Designing a minibinder against ribosomal protein bL21

This site on the large ribosomal subunit protein bL21 poses a mixed chemical problem. Its strands and loops place nonpolar side chains, which gain from burial, alongside lysines and a glutamine, which need water or polar partners.

Target sequence: MYAVIKTGGKQYKVAAGEKLKIEQIPAEIGSEITLDQVLAVGESASLKLGDPLVNGAAVMATVVSQGRHDKVTIFKMRRRKHYQKHQGHRQNFTEILINTIKA

Starting binder, 90 residues: GKYKLKDFTMLLQSEDGKPVVVTFDEDTKTLWFFEFDSDEDYQADVDVDEETGNITITFKKEVEKIAKEFAKKIIKKNKGKFKVTLKVIQ

Computed backbone of the complex, before any changes:
Amino acid sequence: MYAVIKTGGKQYKVAAGEKLKIEQIPAEIGSEITLDQVLAVGESASLKLGDPLVNGAAVMATVVSQGRHDKVTIFKMRRRKHYQKHQGHRQNFTEILINTIKA
Amino acid sequence: GKYKLKDFTMLLQSEDGKPVVVTFDEDTKTLWFFEFDSDEDYQADVDVDEETGNITITFKKEVEKIAKEFAKKIIKKNKGKFKVTLKVIQ
Repeated sequence: MYAVIKTGGKQYKVAAGEKLKIEQIPAEIGSEITLDQVLAVGESASLKLGDPLVNGAAVMATVVSQGRHDKVTIFKMRRRKHYQKHQGHRQNFTEILINTIKA
Repeated sequence: GKYKLKDFTMLLQSEDGKPVVVTFDEDTKTLWFFEFDSDEDYQADVDVDEETGNITITFKKEVEKIAKEFAKKIIKKNKGKFKVTLKVIQ
């Protein structure tokens, strides 16, 4: 069984037992979260499509870690135009373990 | 009125017979393609001309095959009422 979910402006195909990194959610490591923006659910030969969400569907997951992706430095400008703090565009993530898919 | 593409989820039967779930995210103006017997997913950017309803879909070369299949389906479904332009990027 797999689901397509939307969270944090991104979409993911997930299956029970899988670990993945998603856009960060403010949750404690070890806590259980519910992801209820489910766009599709598939099982072998059958497929449920959302309109746009699958009614009553949810994905339950455990927070495994919280982290940040590698930093990307963008050089901007010279003196008056140089005066920019060093800016890294680091995207925070939450790593989750998919426990169950309710369909 | 003005043309605007809303969130949707649909099934696309690819030419090799494998189902692909296609979603559109209105907030990010992004198409997502999910092949359910594979871990691969693909994305394309969408621009809709407010006045004409014409659609431009922009994607990397690796997405071209599935984007073309999607474009064929939406053109047929809408009976050619708007143009679909495909733009390949690197």

At the start, binder D7, T9, L11 and V21 cover a nonpolar patch of target A40, L47, L49 and P52. Binder W32, F34 and F36 lie along target K10 to K13, while binder D25 and D27 pair with target K6. All structures and binding outcomes here are computed predictions, not measurements. Each variant edits the baseline, meaning the best binder so far.

1. Relative to the baseline, D25A+F34M+E35L+F36Q is predicted to strongly disfavor complex formation. In the baseline, binder D25 forms a salt bridge with target K6, and binder F34 and F36 both press against target V4 and K13. The variant cannot be placed reliably on the target. Losing a charge pair and two rings is a plausible cause, but the four edits cannot be separated here. None is kept.

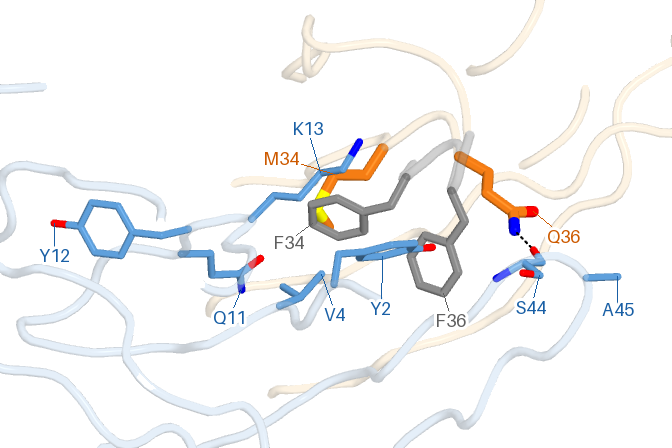
Binder edits F36Q and F34M near target Y2, V4, Q11, Y12 and K13, with old side chains gray, new ones orange and target residues blue. Only one of the repeated predictions is pictured each time, with dashes for its possible hydrogen bonds; only those that persist from model to model count as bonds in the text.

2. Against the target, D27L makes for a much worse predicted binder. Binder D27 reaches from a loop to form a salt bridge with target K6, and with leucine no dependable bound structure emerges. The likely cost is a nonpolar group where the lysine had a negative partner. The aspartate stays.

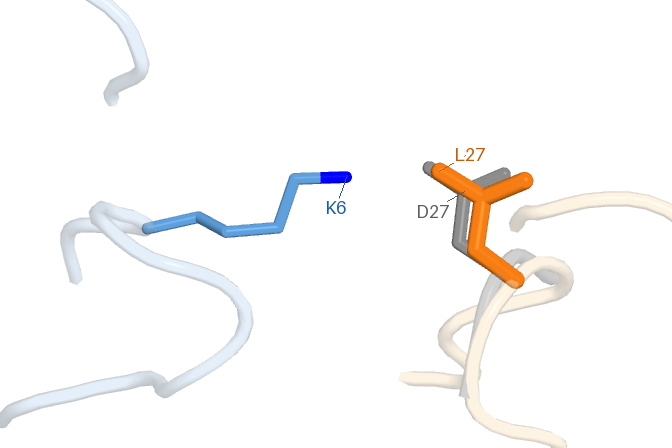
Binder edit D27L beside target K6.

3. With K4I+W32Y+E35F+D39K included, the binder is expected to track the baseline closely. On binder strand 3, Y32 keeps the tryptophan's contact with target Q11 but not K10. Binder F35 retains the hydrogen bond to target K13, which uses the backbone and so needs no glutamate. Binder loop residues I4 and K39 make no lasting contact, and binder D7 leaves target P52. The baseline is unchanged.

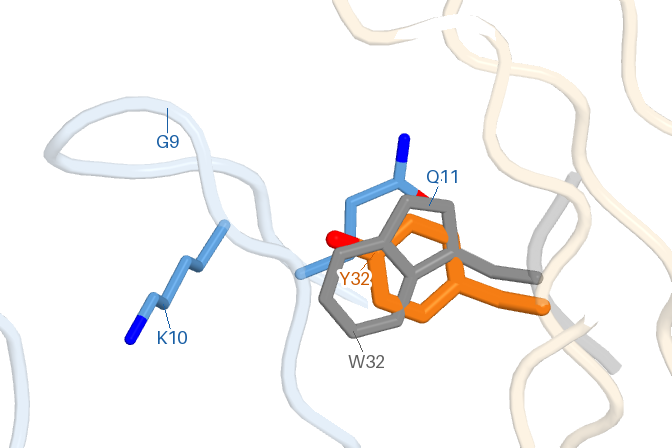
Binder edit W32Y with target G9, K10 and Q11.

4. The F34L change hurts predicted binding badly. Binder F34, on strand 3, rests against target V4, Q11, Y12 and K13, whereas the leucine variant has no trustworthy placement. Leucine is also hydrophobic, so the ring's reach and flat face probably matter. The edit is dropped.

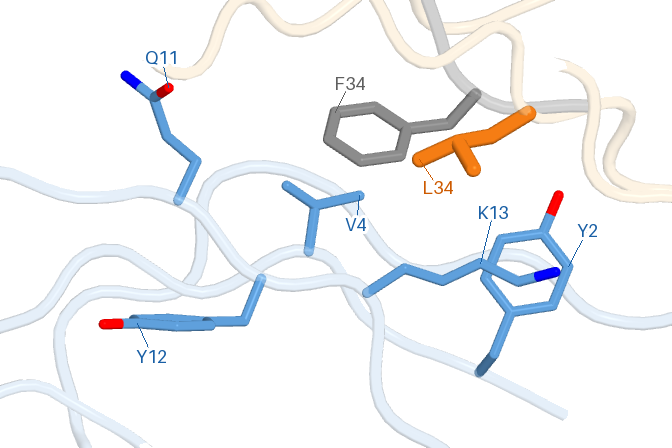
Binder edit F34L among target Y2, V4, Q11, Y12 and K13.

5. As for T9F, the binder ends up with far weaker predicted binding. On binder strand 1, T9 touches target L49 and hydrogen-bonds to the backbone of target P52. Phenylalanine has no hydroxyl and may be too bulky for the space, though its complex is too uncertain to show this. Threonine is retained.

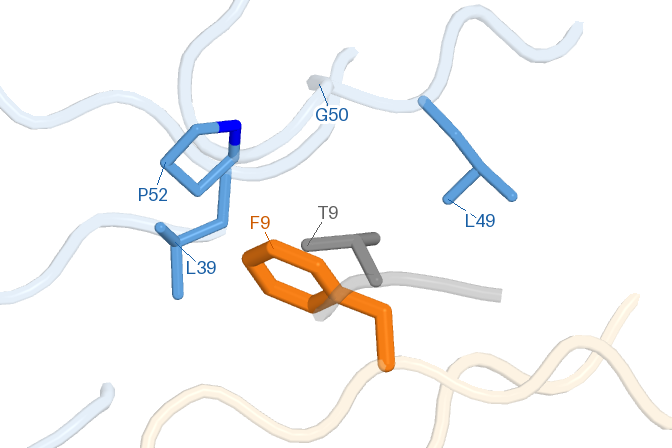
Binder edit T9F with target L39, L49, G50 and P52.

6. The S38H form of the binder is predicted to grip the target much less tightly. Serine and histidine at this loop position both make a backbone hydrogen bond to target K13, so the contacts do not explain the loss. The baseline stands.

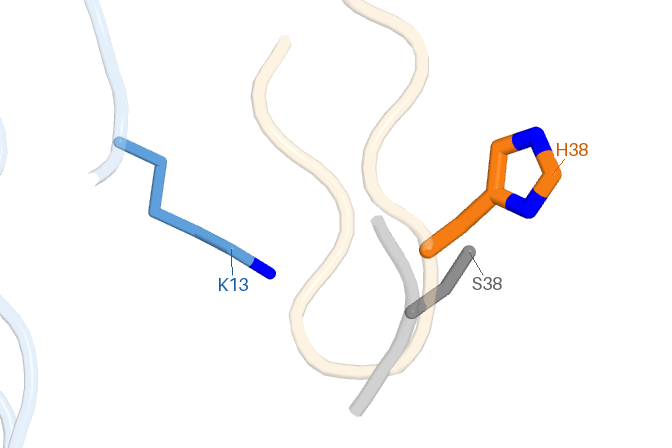
Binder edit S38H beside target K13.

7. Relative to the baseline, D7L seems to strongly disfavor the modelled complex. Binder D7 lies in a loop against target P52. Leucine might look like a natural partner for proline, yet the variant finds no well-defined bound arrangement. This position may need a polar side chain, and the edit is discarded.

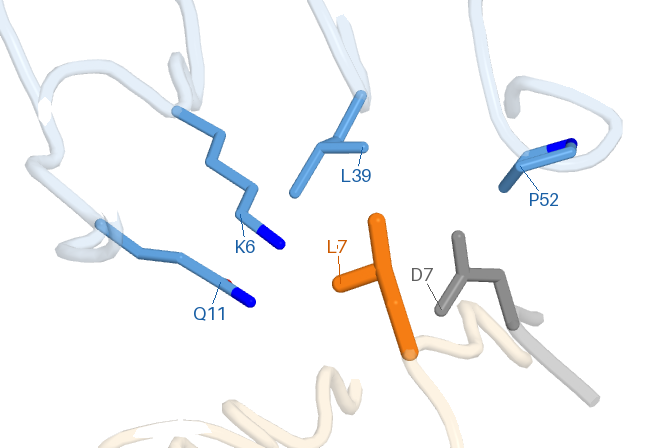
Binder edit D7L with target K6, Q11, L39 and P52.

8. Against the target, S38G makes for a better predicted binder. The backbone hydrogen bond to target K13 persists, and nearby binder F36 gains a contact with target S44. Glycine allows backbone angles that other residues resist, which may let the loop settle more comfortably. S38G enters the baseline.

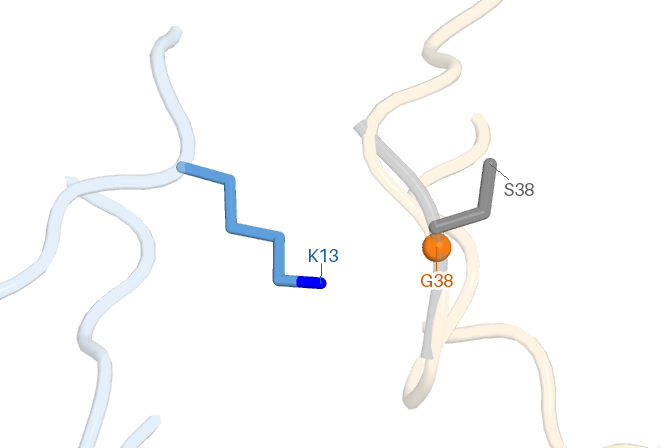
Binder edit S38G beside target K13.

9. With G38A included, the binder is expected to underperform the baseline by a wide margin. Binder G38 bonds through the backbone to target K13, but the alanine variant yields no credible complex. Size alone is an unlikely cause, since the larger serine supports that bond, and the loop's backbone preferences may be involved. Glycine stays.

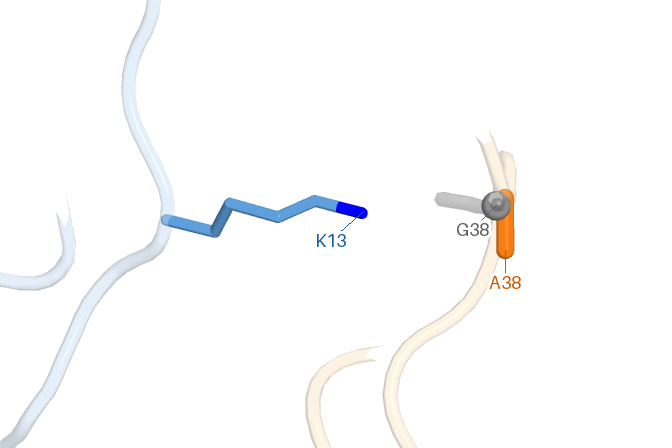
Binder edit G38A beside target K13.

10. The F36M change helps predicted binding. In the baseline, this binder loop residue lies against target Y2, S44 and L47. Methionine keeps the contact with target Y2, trades the other two for packing against target K13, and preserves the backbone hydrogen bond to that lysine. A flexible nonpolar chain may follow the lysine's aliphatic stem better than a rigid ring. F36M is carried forward.

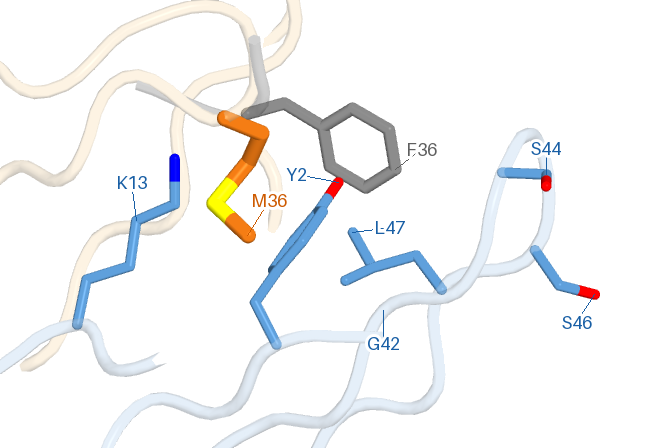
Binder edit F36M with target Y2, K13, S44 and L47.

11. As for D7E, the binder is predicted to bind about as well as before. The longer acid still touches target P52 and now forms a salt bridge with target K6, while binder D27 loses its own bridge to that lysine. One charge pair appears simply to replace another. The edit is not adopted.

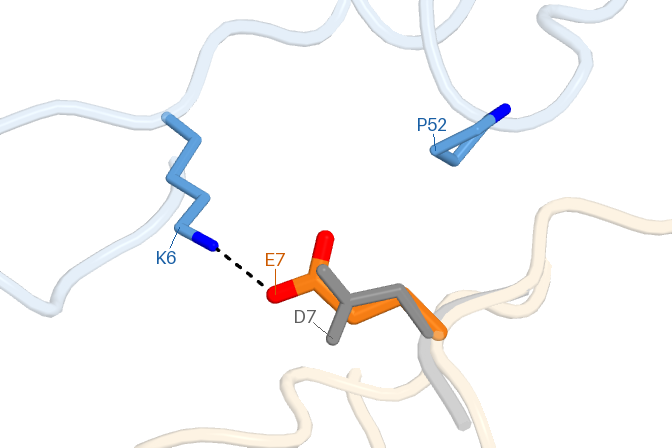
Binder edit D7E with target K6 and P52.

12. The F34I form of the binder has a much weaker predicted grip. The ring's contacts with target V4, Q11, Y12 and K13 give way to a complex too uncertain to interpret. Isoleucine thus fares like leucine, strengthening the inference that a branched aliphatic group cannot replace this aromatic surface. Phenylalanine stays.

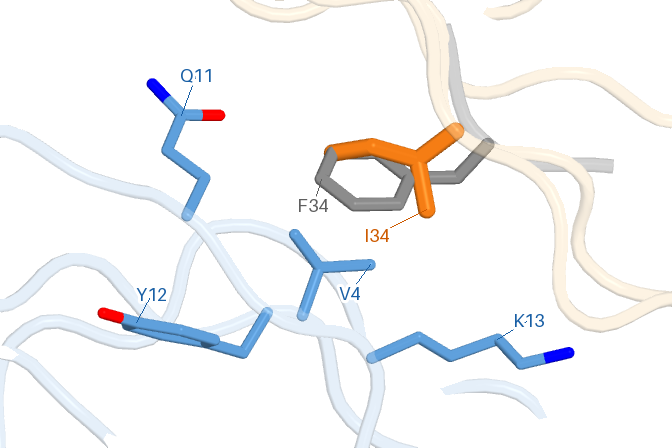
Binder edit F34I among target V4, Q11, Y12 and K13.

13. Relative to the baseline, T28I is predicted to disfavor complex formation. Binder loop residue T28 sits against target G9, which isoleucine only grazes, and the salt bridge from binder D27 to target K6 disappears. The larger, nonpolar side chain may displace the loop, with no new charge pair to compensate. The edit is dropped.

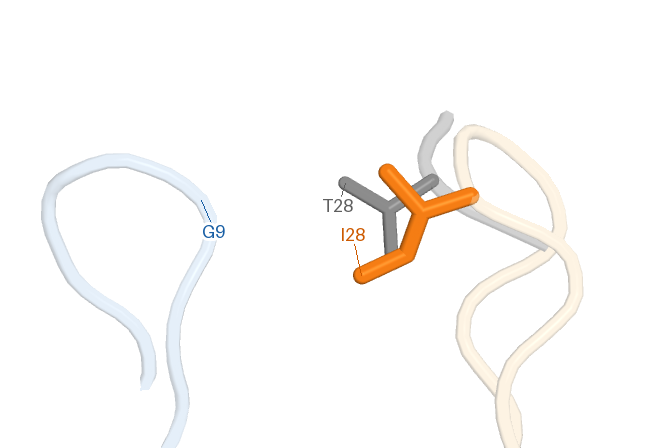
Binder edit T28I beside target G9.

14. Against the target, M10R makes for an essentially unchanged binder in the prediction. On binder strand 1, both side chains merely brush target L49, which may explain why a new charge is tolerated. Neighboring binder T9 gains a contact with target L39 without evident benefit. The baseline keeps methionine.

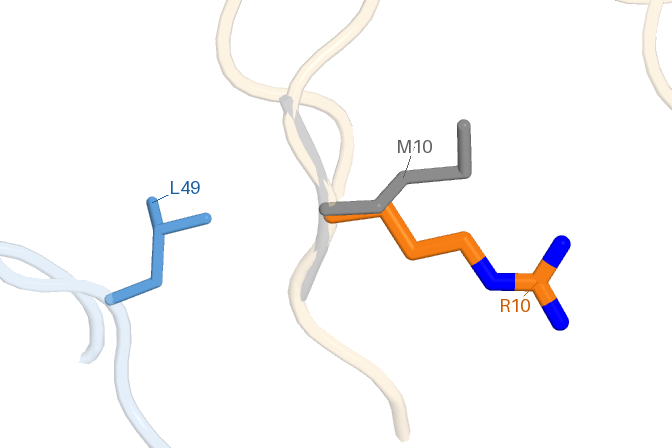
Binder edit M10R beside target L49.

15. With K6P+D7S+T9V+Q43E included, the binder is expected to outbind the baseline. Binder V9 gives up threonine's hydrogen bond but nestles against target L39, L49, G50 and P52, a nonpolar patch that should suit valine. Binder S7 still meets target P52, while binder P6 in a loop and E43 on strand 4 make no persistent contact. Binder L11 and V21 lose target L47, and the latter also loses target L49. Improved packing at binder position 9 is plausible, but no single edit can be credited. All four are kept.

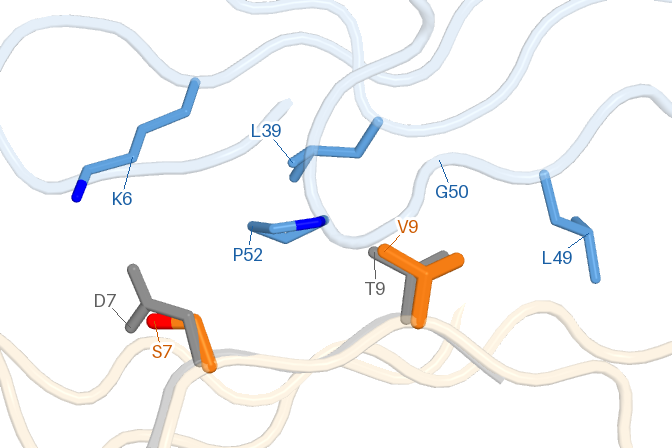
Binder edits T9V and D7S with target K6, L39, L49, G50 and P52.

16. The E40D change is about neutral for predicted binding. Neither acid at this binder loop position engages the target consistently, so shortening the side chain while keeping its charge probably alters little. The baseline stands.

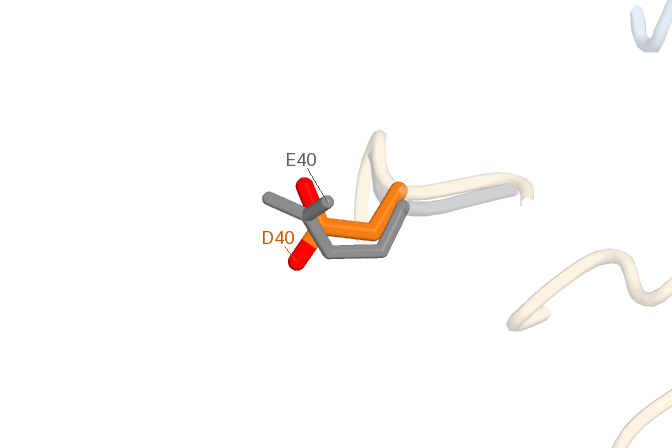
Binder edit E40D, with no target residue near enough to draw.

The best design combines K6P+D7S+T9V+F36M+S38G+Q43E and is predicted to bind far better than the start, with a confidently modelled interface.

Final sequence: GKYKLPSFVMLLQSEDGKPVVVTFDEDTKTLWFFEMDGDEDYEADVDVDEETGNITITFKKEVEKIAKEFAKKIIKKNKGKFKVTLKVIQ

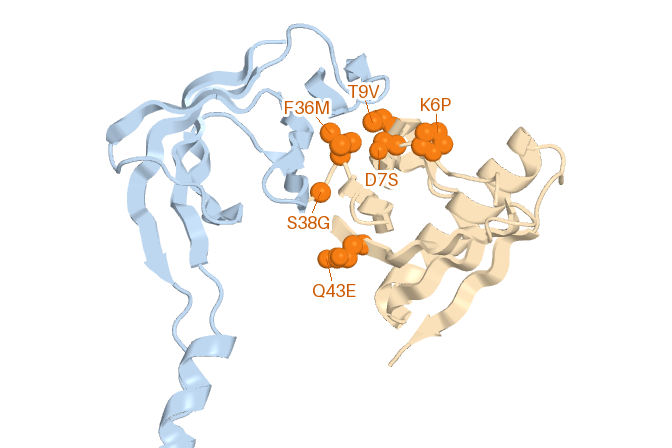
The whole final complex, with the target pale blue, the binder pale orange and side chains that differ from the start as orange spheres.

The predictions favor a binder that lays the aromatic ring of F34 across target V4, Q11, Y12 and K13, supported by binder W32 and a hydrogen bond from binder T23 to target Q11. Binder E35 and G38 hold target K13 through backbone hydrogen bonds. In that binder loop, glycine is preferred at 38 and flexible methionine at 36, which in the final model meets target K13, S44 and L47.

The favored design also offers target K6 acidic partners at binder 25 and 27, with threonine at 28 against target G9. It puts compact valine at binder 9 on the patch around target L39 and L49 and a polar residue at binder 7 beside target P52, although valine and serine there are supported only as part of a combined edit. The predictions argue against leucine or isoleucine at binder 34, phenylalanine at 9, histidine or alanine at 38, leucine at 7 or 27, and isoleucine at 28.